Shaping a Minibinder for a Bacterial Glycoside Hydrolase

The target was a bacterial glycoside hydrolase of family 16, a group of enzymes that act on polysaccharides. Its binding site combined exposed aromatic side chains with a cluster of acidic ones.

Target sequence: MRTKHRGDWKYGRIDVRAKLPVGAGIWSAIWMLPTNDAYGGWAASGEIDIMEMKGQEPDEVLGTLHYGDVWPRNAYSGDKYKLPNGSFADDFHTFSVVWKEGQIDWLIDGKKYQTQTKWSSTGGEFPAPFDQEFHLLLNVAVGGNFLGPPNDSTPFPAKMLVDYVRVYQ

The 76-residue starting binder: FPEARPLLDILYSRLLKRQFTDEEFEEFLEEVERNLREAGYSDEIVDYIKRQLREFYETIKFANASAKFKRRRRSQ

Folding the sequences together gives this model.
């Protein structure tokens, strides 16, 4: 990711083109956190999940917002996208959000599958907490008991291959 | 403590989604403890959750992989 300063921005379209790892016990995430926690601790200052995938369900990704009050009084809302055929490990796909004041859309390969226009923060008025600068994080983890154990067909090292990250404002 | 499972599931997810240093993990535990106490959870539940998180952190600390991506500006 090439940004002018710290890799953070407010509003815009974010496209991440990636090929995801498959296999039991693998957790993949393309997500965003606020830079300055202007409205308090997690999740009062929010989290934007562009894509999350369990490696054992490689045809299905989630898009989620976390918001509201600090954990454990947080809220979240989201939806799933299921590929009609194959898996996200078979080829590159583009995972996107279009982030505007008061509206966030999720796209897979340019097709919108989710729109959210309602959320809250105990730290501010709507559209808080999604009116601050956020930065991008990408991760692949192997989770023990939480995700279930990997099996003999789980590829190691498990890697997300990223073709590009694009930000349009 | 069956009420702890939904609490732990969110916390496990947060620990899995990025690499923590040991210092960042201790700060995370302090946040968790503070938030649980402010929400009125008993000392027993707070201690149980912290113990579960330490065990989980030690398990995943050396097993995690990170995504690799190209840094690009899309102004071209």
């Amino acid at each position: 990711m090439r940004t002018k300063h710290r890799g953070d921005w407010k509003y815009g379209r974010i496209d991440v083109r990636a090929k995801l790892p498959v296999g039991a016990g693998i957790w993949s995430a393309i997500w965003m956190l606020p830079t300055n926690d202007a409205y308090g601790g997690w999740a009062a200052s929010g989290e934007i999940d562009i894509m999350e995938m369990k490696g054992q369900e490689p045809d299905e990704v989630l898009g989620t917002l976390h918001y509201g009050d600090v954990w454990p009084r947080n809220a979240y809302s989201g939806d799933k996208y299921k590929l009609p055929n194959g898996s996200f490990a078979d080829d590159f796909h583009t995972f996107s959000v279009v982030w505007k004041e008061g509206q966030i859309d999720w796209l897979i390969d340019g097709k919108k599958y989710q729109t959210q226009t309602k959320w809250s923060s105990t730290g501010g008025e709507f559209p808080a907490p999604f009116d601050q600068e956020f930065h991008l994080l990408l991760n692949v983890a192997v989770g023990g008991n939480f995700l279930g154990p990997p099996n003999d067909s789980t590829p190691f090292p498990a890697k997300m291959l990223v073709d590009y990250v694009r930000v349009y404002q | 403590f069956p009420e702890a499972r939904p609490l732990l599931d969110i916390l496990y997810s947060r620990l899995l989604k990025r690499q923590f240093t040991d210092e960042e993990f201790e700060e995370f535990l302090e946040e968790v403890e503070r938030n649980l106490r402010e929400a009125g959870y008993s000392d027993e539940i707070v201690d149980y959750i912290k113990r579960q998180l330490r065990e989980f952190y030690e398990t995943i600390k050396f097993a995690n992989a990170s995504a690799k991506f190209k840094r690009r500006r899309r102004s071209q």

All structures and binding outcomes here were computed, and none was measured in an experiment.

The binder's first helix lay along target W42, W71 and F146, and placed K17 against the target's acidic E47, D49 and E52. Its second helix met target W71 and P72. Each round altered the current lead, initially this starting design. Below, changed residues always belong to the binder and their partners to the target.

Round 1 tried I49M, F56Y and R74S. I49 had no steady partner, F56 rested on F146, and R74 lay against Y164. Think of this set as neutral for predicted binding. M49 reached W71, Y56 moved to G144, and S74 lost contact, so gains may have offset losses.

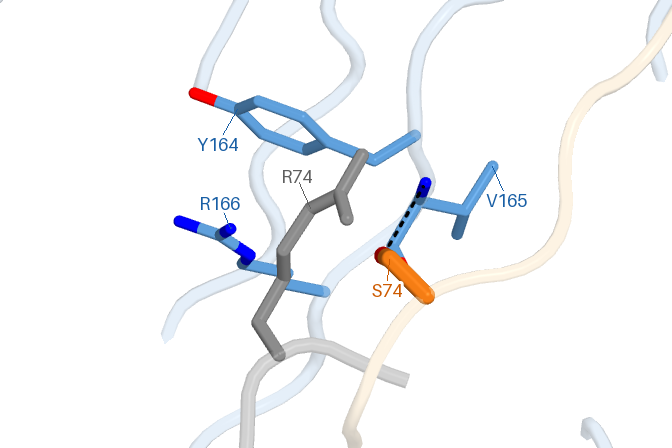
R74S near target Y164, V165 and R166, with the old binder overlaid on the new pose; in close-ups, old side chains are gray, new ones orange and target residues blue. Dashes in these pictures mark polar contacts in a single prediction; a bond that most other predictions lack is treated as absent in the text.

Round 2 made D9L, K70N and R71G. D9 lay against F146, while in the tail K70 grazed M1 and V162 and R71 had no steady partner. With these changes, engagement would likely be preserved. The binder shifted, L9 only brushed F146, and N70 and G71 skimmed P157. The replaced side chains probably contributed little.

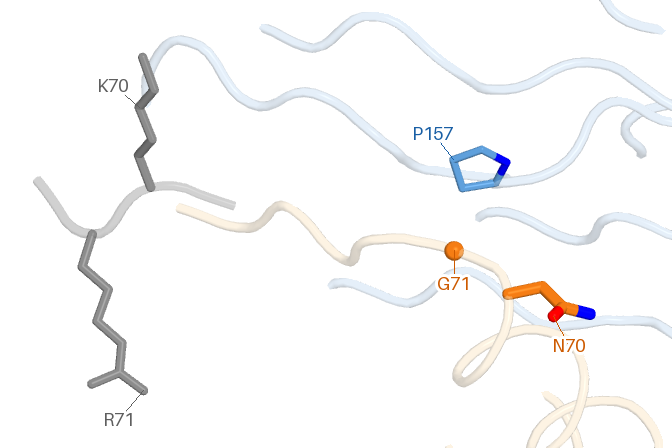
K70N and R71G near target P157, with the old binder overlaid on the new pose.

Round 3 introduced I10D, S13M and R18L. I10 sat against W42 and W71, S13 grazed W27, E52 and F146, and R18 touched L137. Taken together, they appeared to favor binding in the model, and this design became the current lead. D10 kept both tryptophans and hydrogen-bonded to N74. M13 settled against W27 and F146, while L18 met W31 and formed a backbone hydrogen bond to R2. Flexible, nonpolar methionine plausibly suited those rings better than serine, though no change was tested alone.

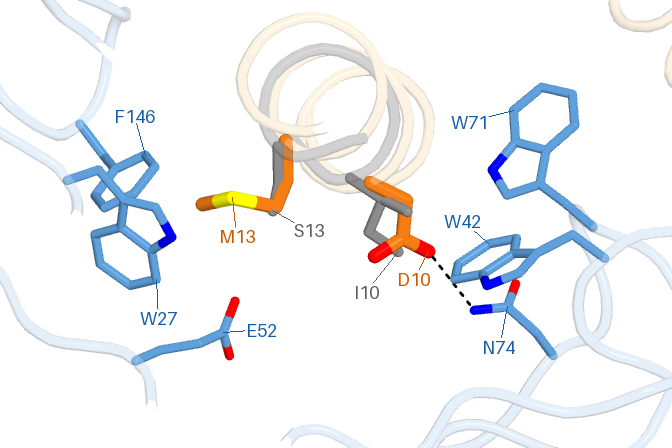
I10D and S13M with target W27, W42, E52, W71, N74 and F146.

Round 4 tried L18N, N35M and F56M. L18 rested on W31, N35 leaned on W71 and hydrogen-bonded to its backbone, and F56 now lacked a steady partner. Think of these as a large downgrade to predicted binding. In a shifted pose, N18 lost W31, M35 touched V70 and W71 without the hydrogen bond, and M56 reached G144 and N145. Swapping polar and nonpolar character at 18 and 35 probably suited neither spot.

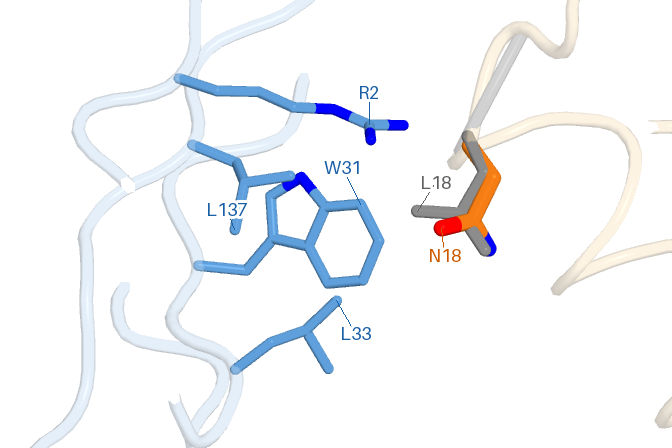
L18N with target R2, W31, L33 and L137.

Round 5 made R14M, Y41L and A63L. R14 lay on W42, Y41 grazed P72, and A63, in the third helix, touched V142. If the binder took these on, engagement would likely be impaired. M14 and L63 kept the same partners, but L41 had none, the binder moved, and its A39 left P72. The contacts did not single out a cause.

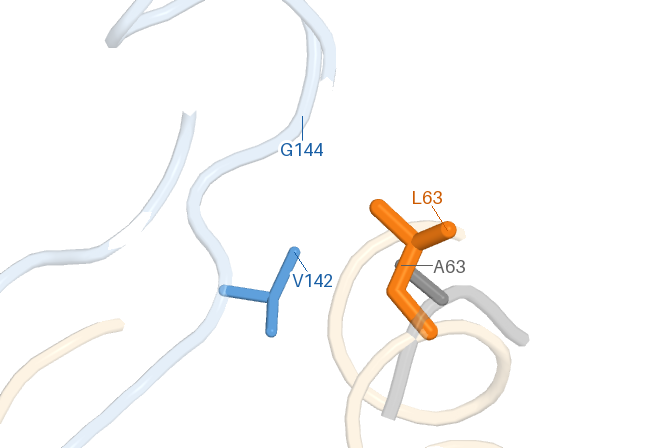
A63L with target V142 and G144.

Round 6 introduced D10Y, A39L and R71Y. D10 met W42, W71 and N74, A39 touched P72, and R71 lay on P157. As a group, they appeared to strongly disfavor modelled binding. Yet Y10 kept its partners and added H66, L39 added R73, and Y71 moved to V162 and Y164. Binder L16 left W27, but the contacts hardly explained so large a drop.

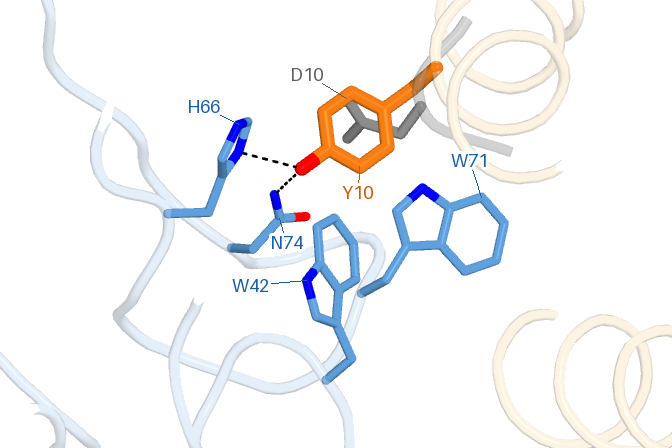
D10Y with target W42, H66, W71 and N74.

Round 7 tried L16V, N35G and A63N. L16 rested on W27 and A141, N35 held W71, and A63 touched V142. Think of this combination as a major downgrade to expected binding. The pose changed, V16 traded its partners for L147, G35 only skimmed P72, and N63 stayed on V142. Valine probably lacked leucine's reach, while glycine gave up the hydrogen bond and may have loosened the helix.

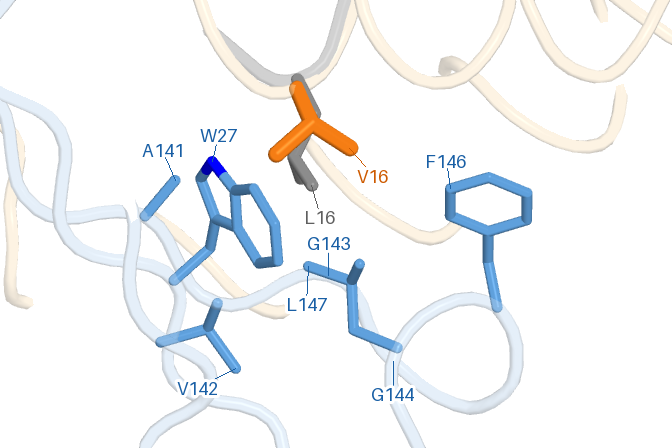
L16V with target W27, A141, V142, G143, G144, F146 and L147.

Round 8 made L7M, Y12F and K17Y. L7 lay against W71 and P72, Y12 had no steady partner, and K17 touched W31 and formed salt bridges with E47, D49 and E52. With these changes, engagement would likely be weakened. M7 added a backbone hydrogen bond to W71, F12 met F146, and Y17 spread over W27, A29, W31, N139 and A141. The salt bridges vanished, however, and ring packing probably could not replace a positive charge among carboxylates.

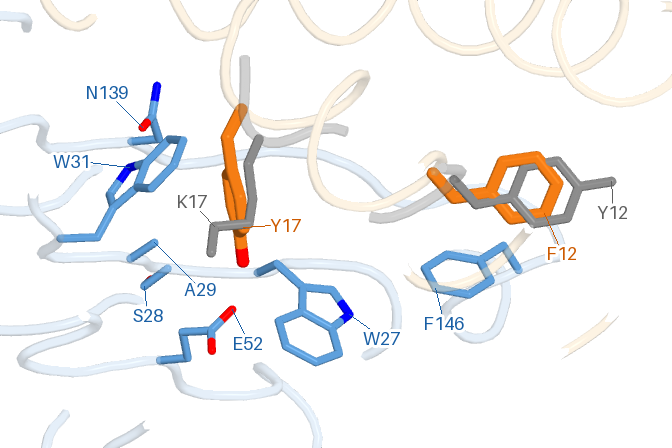
K17Y and Y12F with target W27, S28, A29, W31, E52, N139 and F146.

Round 9 introduced L7K, L18M and R71M. L7 touched W71 and P72, L18 met W31 and R2, and R71 lay on P157. Taken together, they appeared binding-neutral in the prediction. As the binder shifted, K7 exchanged its packing for a backbone hydrogen bond to W71, and M71 reached N139. M18 kept its partners and added L33, suggesting that methionine could stand in for leucine there.

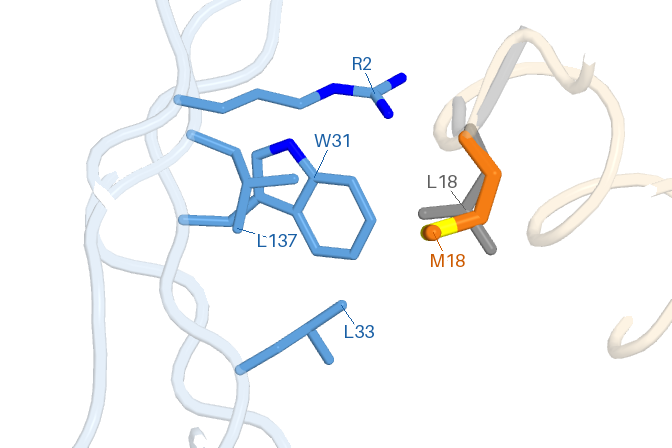
L18M with target R2, W31, L33 and L137.

Round 10 tried L11I, Q19E and R74M. L11 rested on W71, while Q19 and R74 hydrogen-bonded to the backbones of V140 and F156, respectively. Think of these as a downgrade to computed binding. The binder moved, I11 stayed on W71, E19 lost contact, and M74 lay against L136 and V165. Neither glutamate nor methionine normally donates a side-chain hydrogen bond, which may explain the loss.

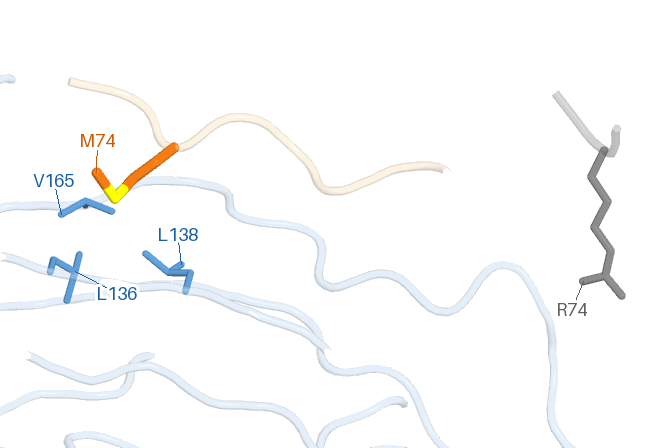
R74M near target L136, L138 and V165, with the old binder overlaid on the new pose.

Round 11 made D10H, M13L and L18Y. D10 bonded to N74 beside W42 and W71, M13 touched W27 and F146, and L18 met W31 and R2. If the binder adopted these, engagement would likely be severely impaired. L13 kept its partners and Y18 added L33 and L137, but H10 lost the bond to N74. That loss or the bulkier rings may have been responsible.

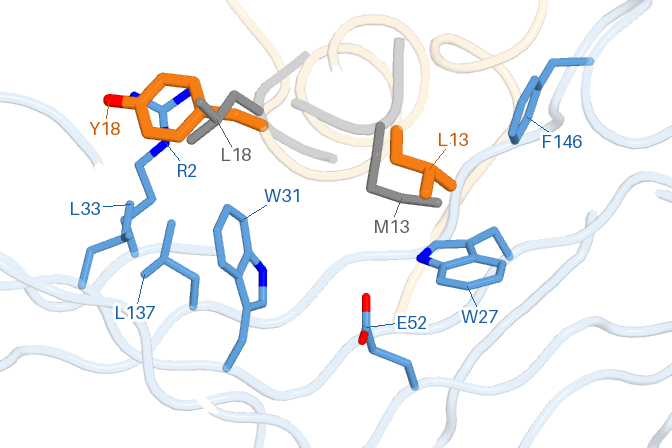
L18Y and M13L with target R2, W27, W31, L33, E52, L137 and F146.

Round 12 introduced D10Y, L11M and N35Y. All the old residues touched W71, with D10 also bonded to N74 and N35 to W71's backbone. As a set, they appeared to weigh heavily against predicted binding. In an altered pose, M11 added W42, Y10 added Y76 and Y35 added V70, but both hydrogen bonds disappeared. The tyrosines may have crowded the space around W71.

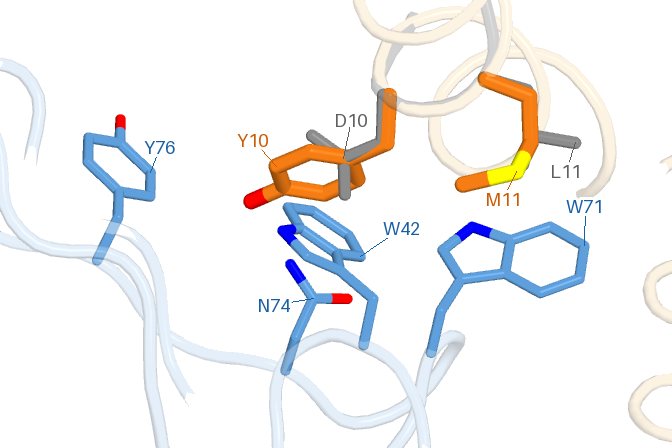
D10Y and L11M with target W42, W71, N74 and Y76.

Round 13 tried R14Q, F56S and A63L. R14 lay on W42, F56 had no steady partner, and A63 touched V142. Think of this trio as a steep downgrade to modelled binding. Q14 stayed on W42, S56 hydrogen-bonded to N145, and L63 left V142 for P150. As in round 5, arginine's charge beside tryptophan or alanine's small size may have mattered.

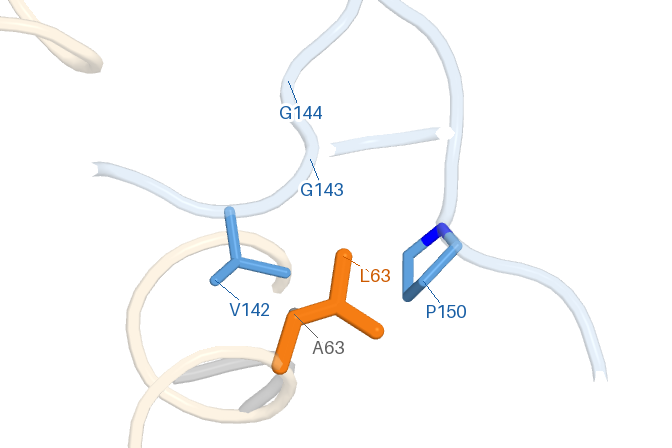
A63L with target V142, G143, G144 and P150.

Round 14 made L7V, L16F and F56Y. L7 met W71 and P72, L16 met W27 and A141, and F56 lacked steady contact. With these changes, engagement would likely be greatly reduced. V7 kept its partners, F16 added V142, G143 and L147, and Y56 reached G144 and N145. But the binder shifted, pulling D10 off W42 and M13 off W27. F56Y had been tolerated in round 1, so the larger ring at 16 was a plausible cause.

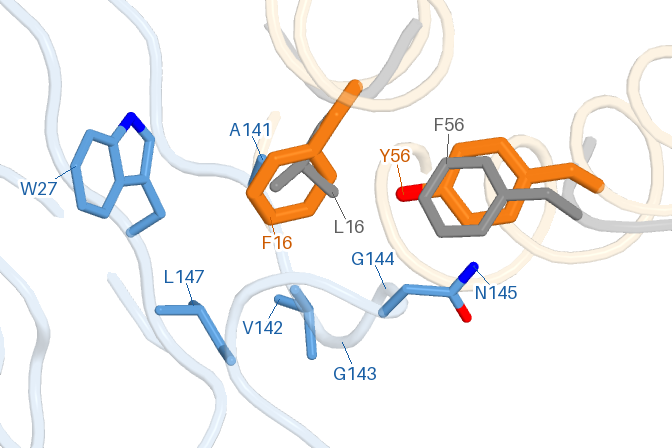
L16F and F56Y with target W27, A141, V142, G143, G144, N145 and L147.

Round 15 introduced D9Y, L11M and K70R. D9 now had no steady partner, L11 rested on W71, and K70 grazed F156. Taken together, they appeared to favor computed binding, and this design became the current lead. Y9 lay against F146 and M11 spanned W42 and W71, while R70 made no steady contact. Covering more aromatic surface probably helped. L11M had also featured in round 12, so its company evidently mattered.

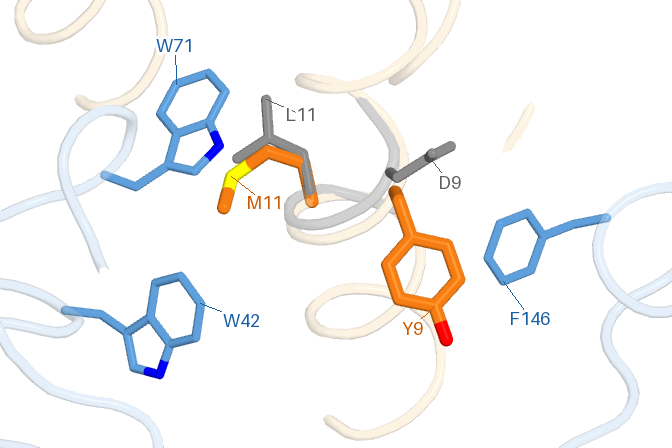
L11M and D9Y with target W42, W71 and F146.

Round 16 tried L7D, D10G and R72H. L7 touched W71 and P72, D10 met W42, W71 and N74, and R72 had no steady partner. Think of these as a downgrade to predicted binding. D7 kept only a backbone hydrogen bond to W71, G10 merely brushed W42, and H72 stayed free. The binder shifted and its Y9 left F146, perhaps because the first helix had lost its supports.

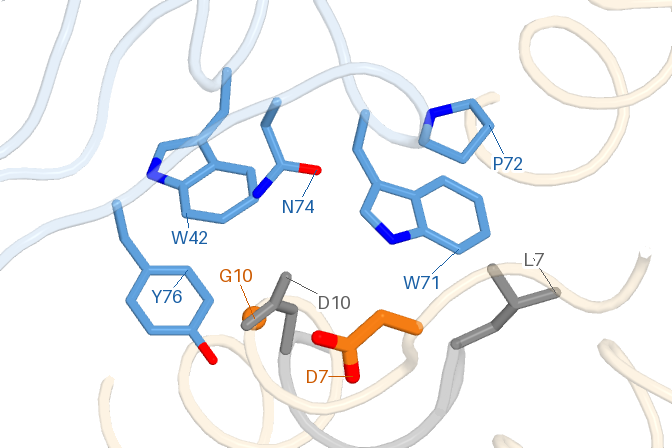
L7D and D10G with target W42, W71, P72, N74 and Y76.

The best design was that of round 15, carrying D9Y, I10D, L11M, S13M, R18L and K70R. It was predicted to bind better than the start, with a confidently modelled interface.

Final sequence: FPEARPLLYDMYMRLLKLQFTDEEFEEFLEEVERNLREAGYSDEIVDYIKRQLREFYETIKFANASAKFRRRRRSQ

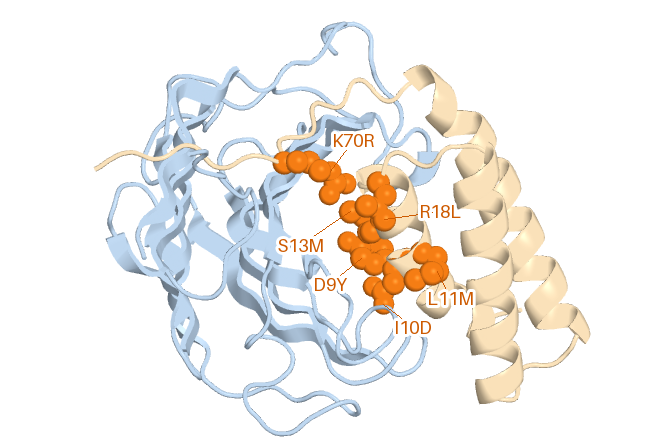
The final complex, with the target pale blue, the binder pale orange and side chains differing from the start as orange spheres.

Because changes came in groups, the lessons for single positions remained inferences. The predictions favored an interface carried by the binder's first helix, with K17 supplying positive charge to target E47, D49 and E52, and a compact D10 bonding to N74. They favored covering the target's rings: Y9 on F146, M11 across W42 and W71, M13 across W27 and F146, R14 on W42, and leucine or methionine at 18 on W31. Elsewhere they preferred a medium-sized L16 by A141, N35 bonding to W71's backbone, and a small A63 by V142.

The predictions argued against rings at binder positions 10, 16, 17, 18 and 35, and against glycine at 10 or 35. Extra contacts alone were a poor guide to predicted binding, especially when they displaced a hydrogen bond or salt bridge.